# Fitting a minibinder to a bacterial DNA polymerase beta domain

A phenylalanine stands out from a helix of the target, offering its ring to any partner that can surround it. The target is a bacterial DNA polymerase beta domain protein region, and the binder is an 80-residue helical miniprotein.

Target sequence: MRVFGSVARGESDEKSDVDFLVDLEPGRTLFDLSGLLLDLERVLEAPVDVVTERGLRPRVRARVLAEAVTL

Starting design: MPYTRKDLEEVASKFTGEPAELVKRILALKEKYKNSPIAFQTAALRAIYEYRNKFNKEETALLQKFMDVILDVYIAEYNQ

Modelled complex:
Amino acid sequence: MRVFGSVARGESDEKSDVDFLVDLEPGRTLFDLSGLLLDLERVLEAPVDVVTERGLRPRVRARVLAEAVTL
Amino acid sequence: MPYTRKDLEEVASKFTGEPAELVKRILALKEKYKNSPIAFQTAALRAIYEYRNKFNKEETALLQKFMDVILDVYIAEYNQ
Repeated sequence: MRVFGSVARGESDEKSDVDFLVDLEPGRTLFDLSGLLLDLERVLEAPVDVVTERGLRPRVRARVLAEAVTL
Repeated sequence: MPYTRKDLEEVASKFTGEPAELVKRILALKEKYKNSPIAFQTAALRAIYEYRNKFNKEETALLQKFMDVILDVYIAEYNQ
């Protein structure tokens, strides 16, 4: 699991969403990923986005992968 | 190569019952969030969570295929 966007760049404020790049591991389902989204929002008490590499535009994908920080 | 709109129509047609309701909802979310790929994906995951007890093992695998297909179609259309 990696973080990207304004949080990864150190540019976030209280209004910023927290963007997570998450790939579905073997043996996990989309229901596991949907549960992770809800859990992250509850723990962080902030808006959360969860995306996969496939869900990124090719141009944006390179930028996201370069700035993403492993947690 | 990326999946096409024909592929999306084919895979979507394979769902029945409550799983089909979720698929229709995700298709509507694609239109609602056509200008924000991240917002679309997050909204789709929230909808998927609501149906977490409505899918058997085969339907769950088919949903994974459906999401791969709709994401390819979304990205292709967004870049146009």

That phenylalanine, F31, shares a hydrophobic face with the target's L30, L33, L37 and L38. Nearby lie a strand carrying D49 and a stretch containing R54, G55 and R57. The binder meets this surface mainly with helices 3 and 4.

All structures and binding outcomes here are computer predictions, not measurements. Each design is built on, and compared with, the working design, meaning the best one so far.

## 1. Y3W/Q64M

In the starting binder, loop residue Y3 only grazes the target's R54, while Q64 on helix 4 rests against the target's L30. Y3W/Q64M seems to do nothing for predicted binding and is set aside. W3 stays peripheral, and M64 adds the target's T29 to its neighbors, apparently to little effect.

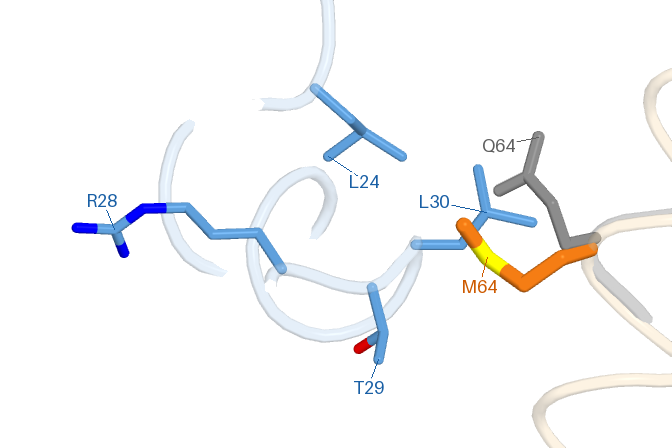
Q64M beside the target's T29 and L30, with the old side chain gray, the new one orange and target residues blue. In every panel, a dashed line is a polar contact in that particular model; the discussion ignores those that don't recur across predictions.

## 2. Q64H/Y78Q

Both substitutions fall on helix 4, where Q64 touches the target's L30 and Y78 its R57. The model expects binding to rise, and this becomes the working design. H64 contacts the target's T29 and L30 and hydrogen-bonds to the L30 backbone, while Q78 stays against R57. The binder's Q41 and T42 also gain bonds to the target backbone. Better polar pairing may explain the gain, but neither substitution can be credited alone.

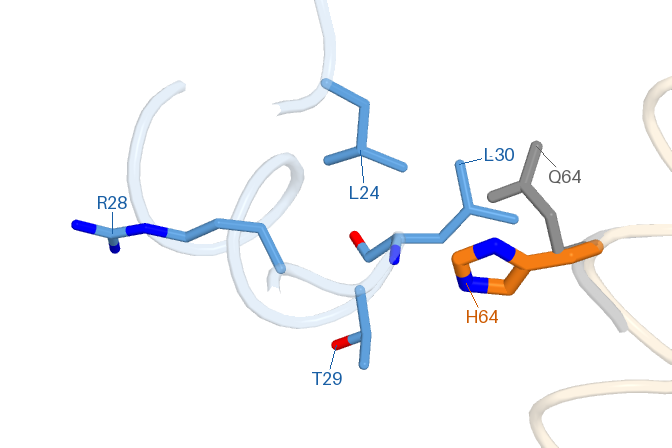
Q64H near the target's T29 and L30.

## 3. I48M

The binder's I48, on helix 3, lies against the target's L30 and F31. One would expect the I48M variant to bind about as tightly as the working design, which stays. Methionine keeps both partners, although the binder's L63 loses touch with L30. A flexible hydrophobic chain appears to serve as well as a branched one.

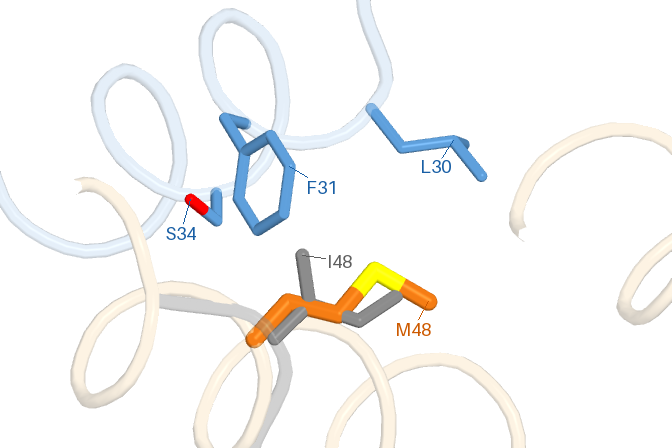
I48M with the target's L30, F31 and S34.

## 4. T42M/I48T

On helix 3, T42 touches the target's L37 and hydrogen-bonds to its D49 and V50 backbone, while I48 covers its L30 and F31. This variant is predicted to be a worse binder and is dropped. M42 remains against those residues but loses the bonds, and T48 keeps its neighbors with a smaller, more polar side chain. Losing the hydroxyl at 42 is a plausible cause, though T48 may contribute.

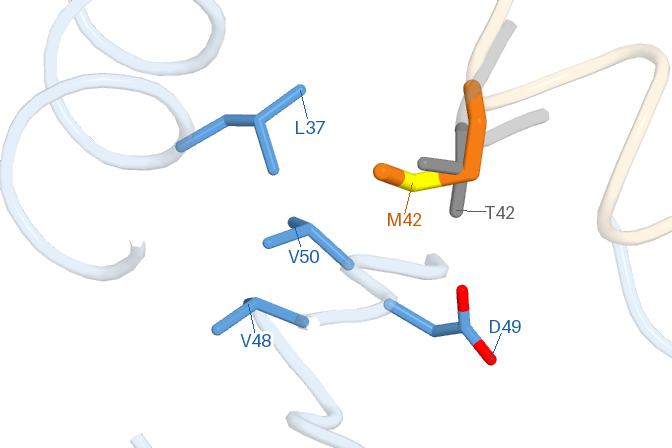
T42M beside the target's L37, D49 and V50.

## 5. R46M/L71G

The binder's R46, on helix 3, leans on the target's L37 and forms a salt bridge with its E41. L71, on helix 4, covers the target's R54 and G55. Predicted binding is severely impaired, so the working design stands. M46 has no charge to offer E41, G71 makes no lasting contact, and the binder's T42 loses several interactions. Glycine may also destabilize the helix, so the cost could come from either site.

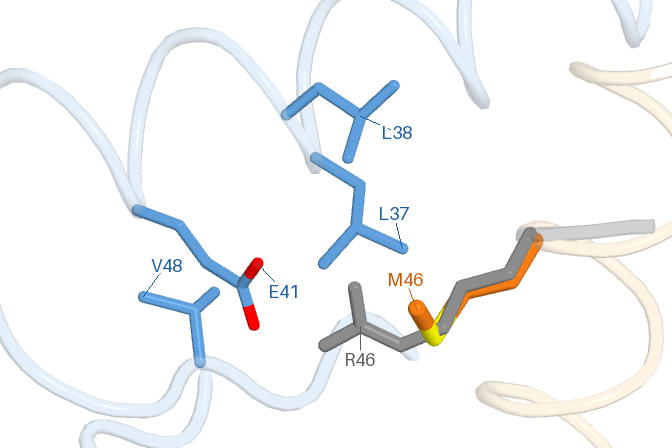
R46M near the target's L37 and E41.

## 6. Q41M

Q41, on the binder's helix 3, touches the target's V51 and G55 and hydrogen-bonds to the backbone of its T52 and G55. Q41M seems to hurt predicted binding and is not kept. Methionine retains only the V51 contact. It has similar reach but no amide, which suggests that this position needs to satisfy the target's backbone as well as fill space.

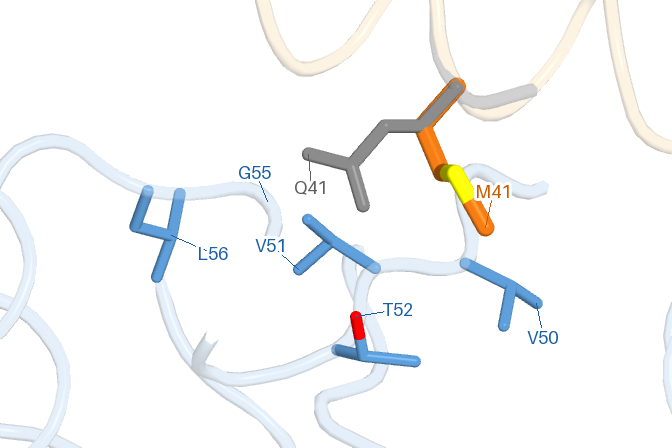
Q41M among the target's V51, T52 and G55.

## 7. I75W

I75, on the binder's helix 4, meets the target's L56 and R57. For I75W, the model expects stronger binding, and the substitution joins the working design. Tryptophan spreads across the target from G55 to P58 and hydrogen-bonds to the R54 backbone. A broad ring with its own donor probably suits this stretch well enough to outweigh a few contacts lost by the binder's I38 and Q41.

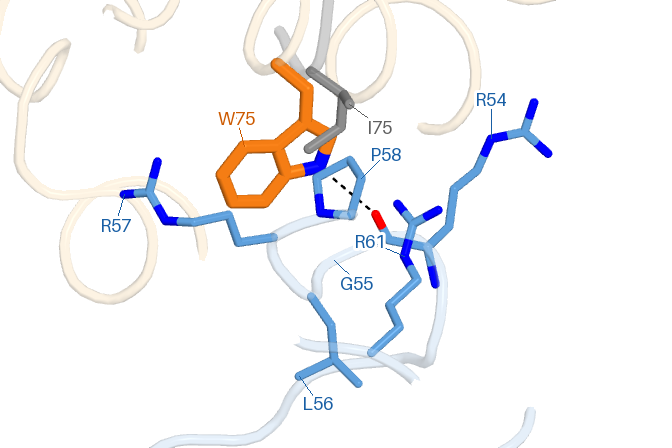
I75W along the target's R54, G55, L56, R57 and P58.

## 8. L45N/L71K

The binder's L45, on helix 3, nestles among the target's L33, S34, L37 and V50, while L71 touches its G55. One would expect this variant to bind far more weakly, and it is discarded. N45 trades all that packing for a bond to the V50 backbone. K71 lies against the target's R54 and G55 and bonds to its T52, but brings positive charge near an arginine. The new bonds apparently cannot repay the loss of the leucines, whose separate shares are unknown.

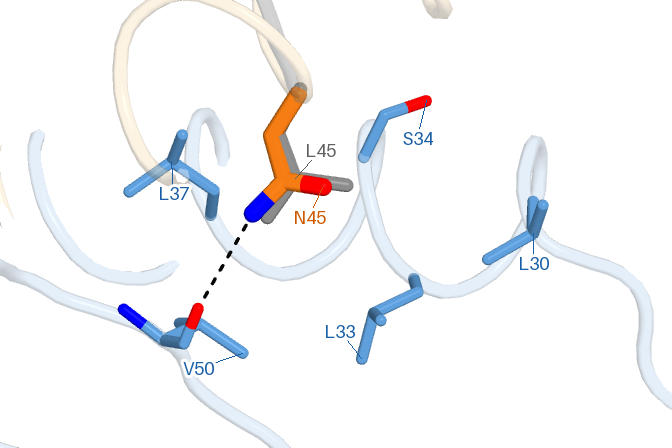
L45N among the target's L33, S34, L37 and V50.

## 9. Y74L

Y74 sits on the binder's helix 4 and makes no persistent contact with the target. The Y74L variant is predicted to be a better binder and becomes the working design. Leucine does not engage the target either, though the binder's T42 regains contact with the target's L37. The contacts do not really explain the gain; an effect on the binder's own packing is one possibility.

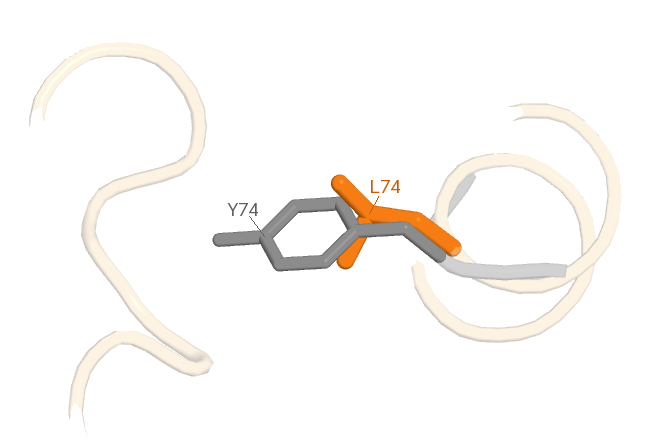
Y74L, with no target residue close enough to show.

## 10. D7E/I48M

The binder's D7, on helix 1, stays clear of the target, whereas I48 contacts the target's L30 and F31. Predicted binding is preserved, and the working design is unchanged. E7 is equally uninvolved and keeps the same charge. M48 behaves as in design 3, holding both partners while the binder's L63 slips away from L30.

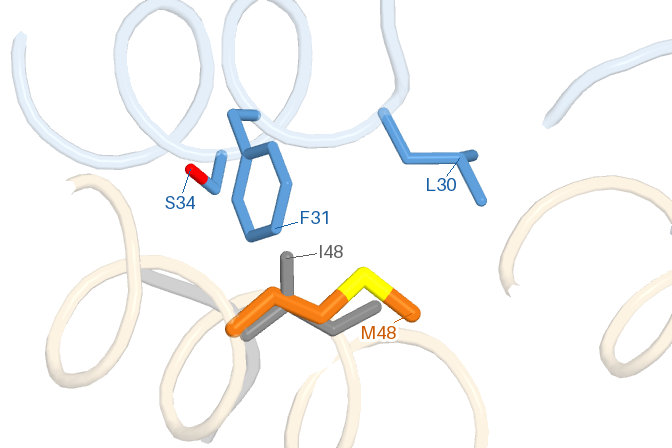
I48M next to the target's L30 and F31.

## 11. I48M

Here the binder's I48, against the target's L30 and F31, is replaced with D7 left in place. I48M seems to make no difference to predicted binding and is not adopted. The contacts repeat those of design 10, so that result is unlikely to hide two opposing effects.

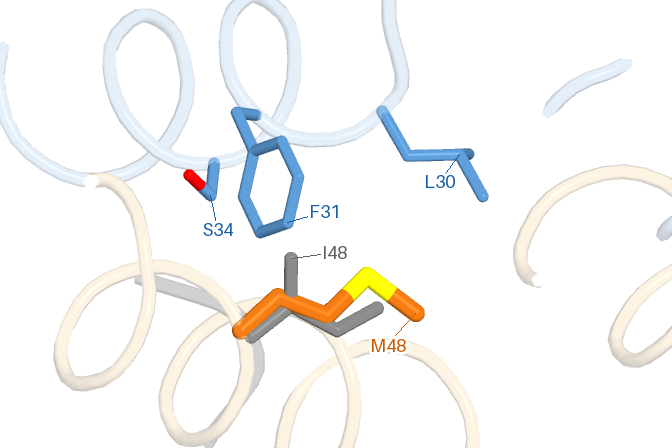
I48M facing the target's L30, F31 and S34.

## 12. Q78G

Near the end of the binder's helix 4, Q78 now both touches and hydrogen-bonds to the target's R57. For Q78G, the model expects binding to hold, and the working design keeps its glutamine. Glycine gives up the interaction entirely. A polar contact this close to the chain's end may be worth little, since water can readily replace it.

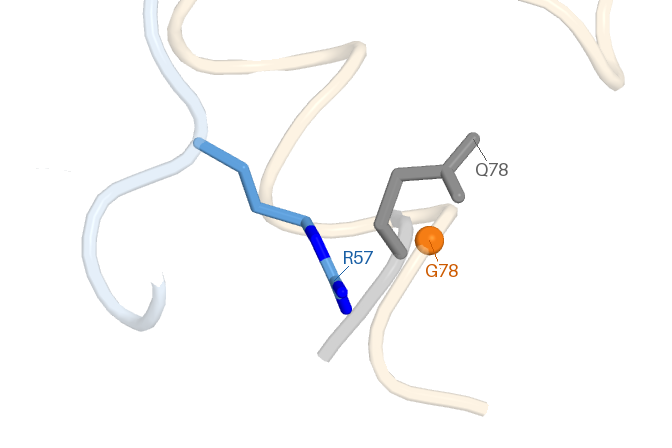
Q78G opposite the target's R57.

## 13. Y51H/L71M

The binder's Y51, on helix 3, just brushes the target's F31, and L71 lies over its R54 and G55. One would expect much weaker binding from this pair, which is rejected. H51 remains marginal, M71 keeps only G55, and the binder's W75 loses its bond to the R54 backbone. Leucine's shape may matter for seating helix 4, although an effect of H51 on the fold cannot be excluded.

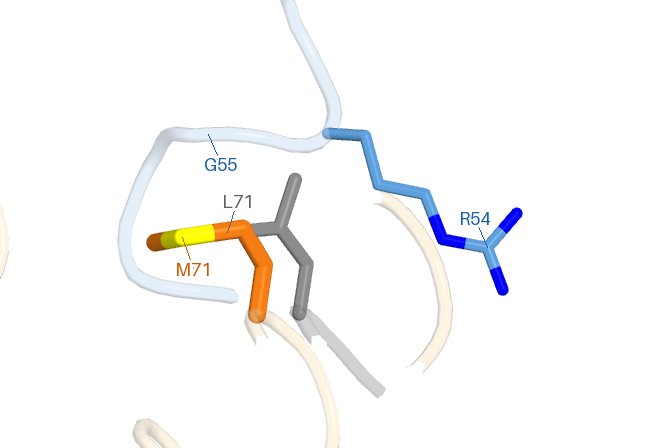
L71M beside the target's R54 and G55.

## 14. H64Y

The binder's H64 contacts the target's T29 and L30 and bonds to the L30 backbone. The H64Y variant is predicted to be about as good a binder, so histidine stays. Tyrosine keeps only the packing against L30. The backbone bond therefore looks dispensable, a reason not to attribute the gain in design 2 to that bond alone.

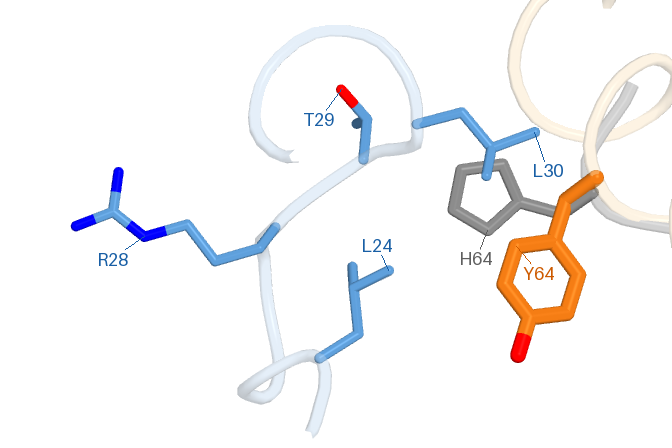
H64Y close to the target's T29 and L30.

## 15. Q41I/Q78R

The binder's Q41 touches the target's G55 and bonds to its backbone, while Q78 bonds to the target's R57. Predicted binding is badly impaired, and neither substitution is carried forward. I41 touches G55 without the bond, R78 sets a positive charge beside R57, and the binder's L71 and W75 lose their hold on the target's R54. Design 6 makes position 41 a likely culprit, and repulsion may add to the cost.

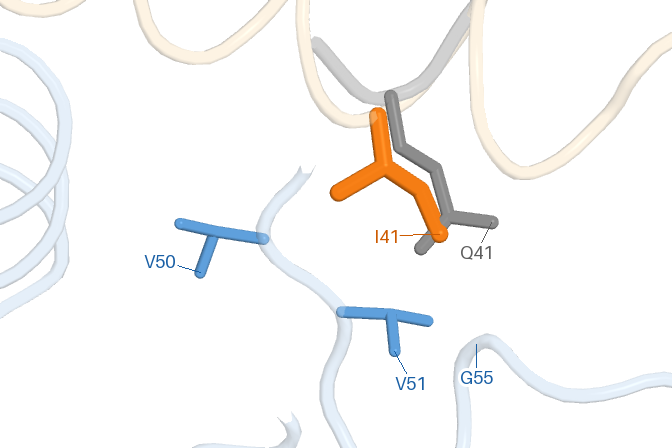
Q41I near the target's V51 and G55.

## 16. I48V

This substitution shortens the binder's I48, the neighbor of the target's L30 and F31, by one carbon. I48V seems to leave predicted binding where it was, and isoleucine is retained. Valine keeps both contacts and also meets the target's S34. Together with methionine, it suggests that this position accepts hydrophobic side chains of varied size.

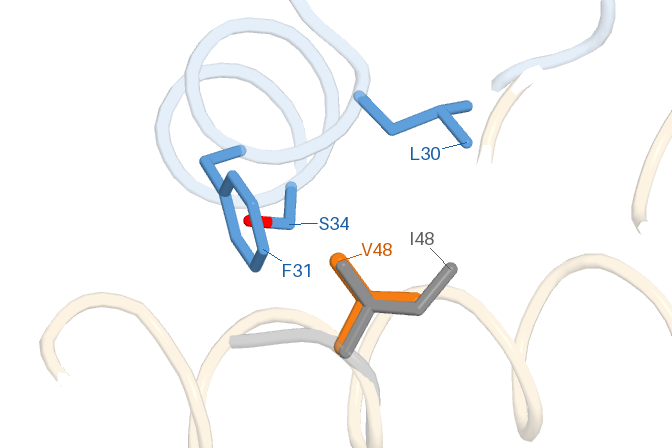
I48V with the target's L30, F31 and S34.

## 17. P37Q

P37, early in the binder's helix 3, only skims the target's R57. For P37Q, the model expects binding to fall, so proline stays. Glutamine lies against R57 and bonds to its backbone, and helix 3 gains other contacts. However, the binder's L71 and W75 lose their interactions with the target's R54, and W75 also leaves P58. The new side chain may disturb a more valuable arrangement, or proline may help set the start of the helix.

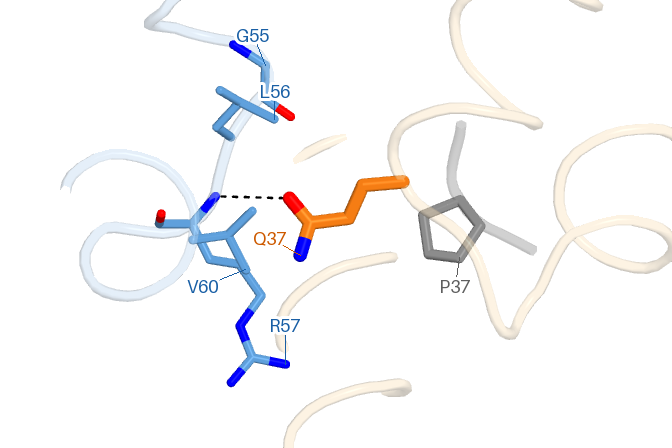
P37Q beside the target's G55, L56 and R57.

## 18. Q41R/T60L

The binder's Q41 bonds to the target's G55 backbone, and T60, on helix 4, rests against its T29 and F31. One would expect this variant to bind far less tightly, and the working design stands. R41 forms a salt bridge with the target's D49 and touches its V51 and G55, but the backbone bond is gone. L60 keeps the same neighbors. Loss of that bond fits the other substitutions at 41, though the bulkier L60 may share responsibility.

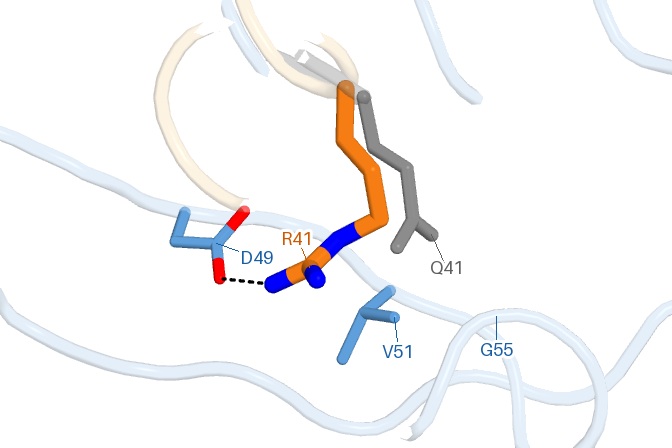
Q41R among the target's D49, V51 and G55.

## 19. D72Q

D72, on the binder's helix 4, forms a salt bridge with the target's R54. Predicted binding is essentially preserved under D72Q, which is not adopted. Glutamine makes no sustained contact, and the binder's D68 and L71 also lose packing in this region. The bridge may be exposed enough to contribute little, although the contacts do not explain why the other losses are tolerated.

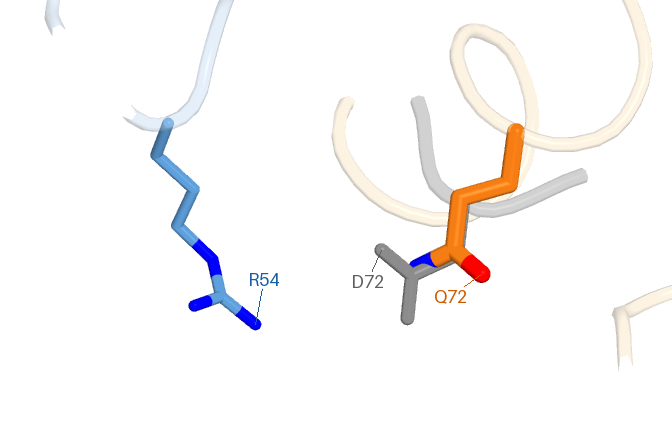
D72Q opposite the target's R54.

## What this target wants from a binder

The best design overall is design 9, which carries Q64H/Y74L/I75W/Y78Q. It has a confidently modelled interface and is predicted to bind far better than the starting design.

Final design: MPYTRKDLEEVASKFTGEPAELVKRILALKEKYKNSPIAFQTAALRAIYEYRNKFNKEETALLHKFMDVILDVLWAEQNQ

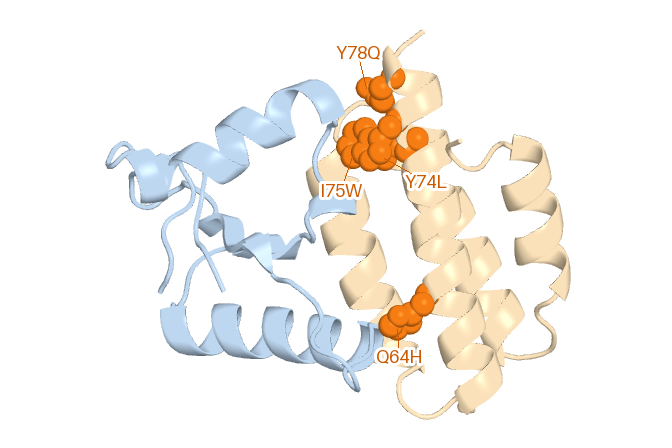
The whole final complex, with the target pale blue, the binder pale orange and side chains that differ from the start as orange spheres.

The predictions favor hydrophobic cover for the target's helical face. The binder's I48, L63 and M67 gather around the target's L30, its L45 fits between L33 and L37, and its Y49 reaches L38. Binder residues 48, 52, 55, 60 and 63 surround F31. Position 48 accepts isoleucine, valine or methionine, while several of these other positions are untested.

Across the strand and the arginine-rich stretch, the predictions favor precise polar contacts alongside packing. The clearest preferences are glutamine at binder position 41, bonded to the target's G55 backbone, and tryptophan at 75, spanning R54 to P58. Proline at 37 and leucine at 74 are also preferred, for less obvious reasons. The binder's T42 and R46, paired with the target's D49 and E41, and its L45 and L71 look worth keeping, though the evidence comes only from double substitutions.

Binder positions 64, 72 and 78 appear more forgiving. The predictions argue against removing the amide at 41 and, less directly, against polar residues at 45 or positive charge near the target's R54 and R57. They also give little reward for a new hydrogen bond or salt bridge that comes at the expense of the existing fit.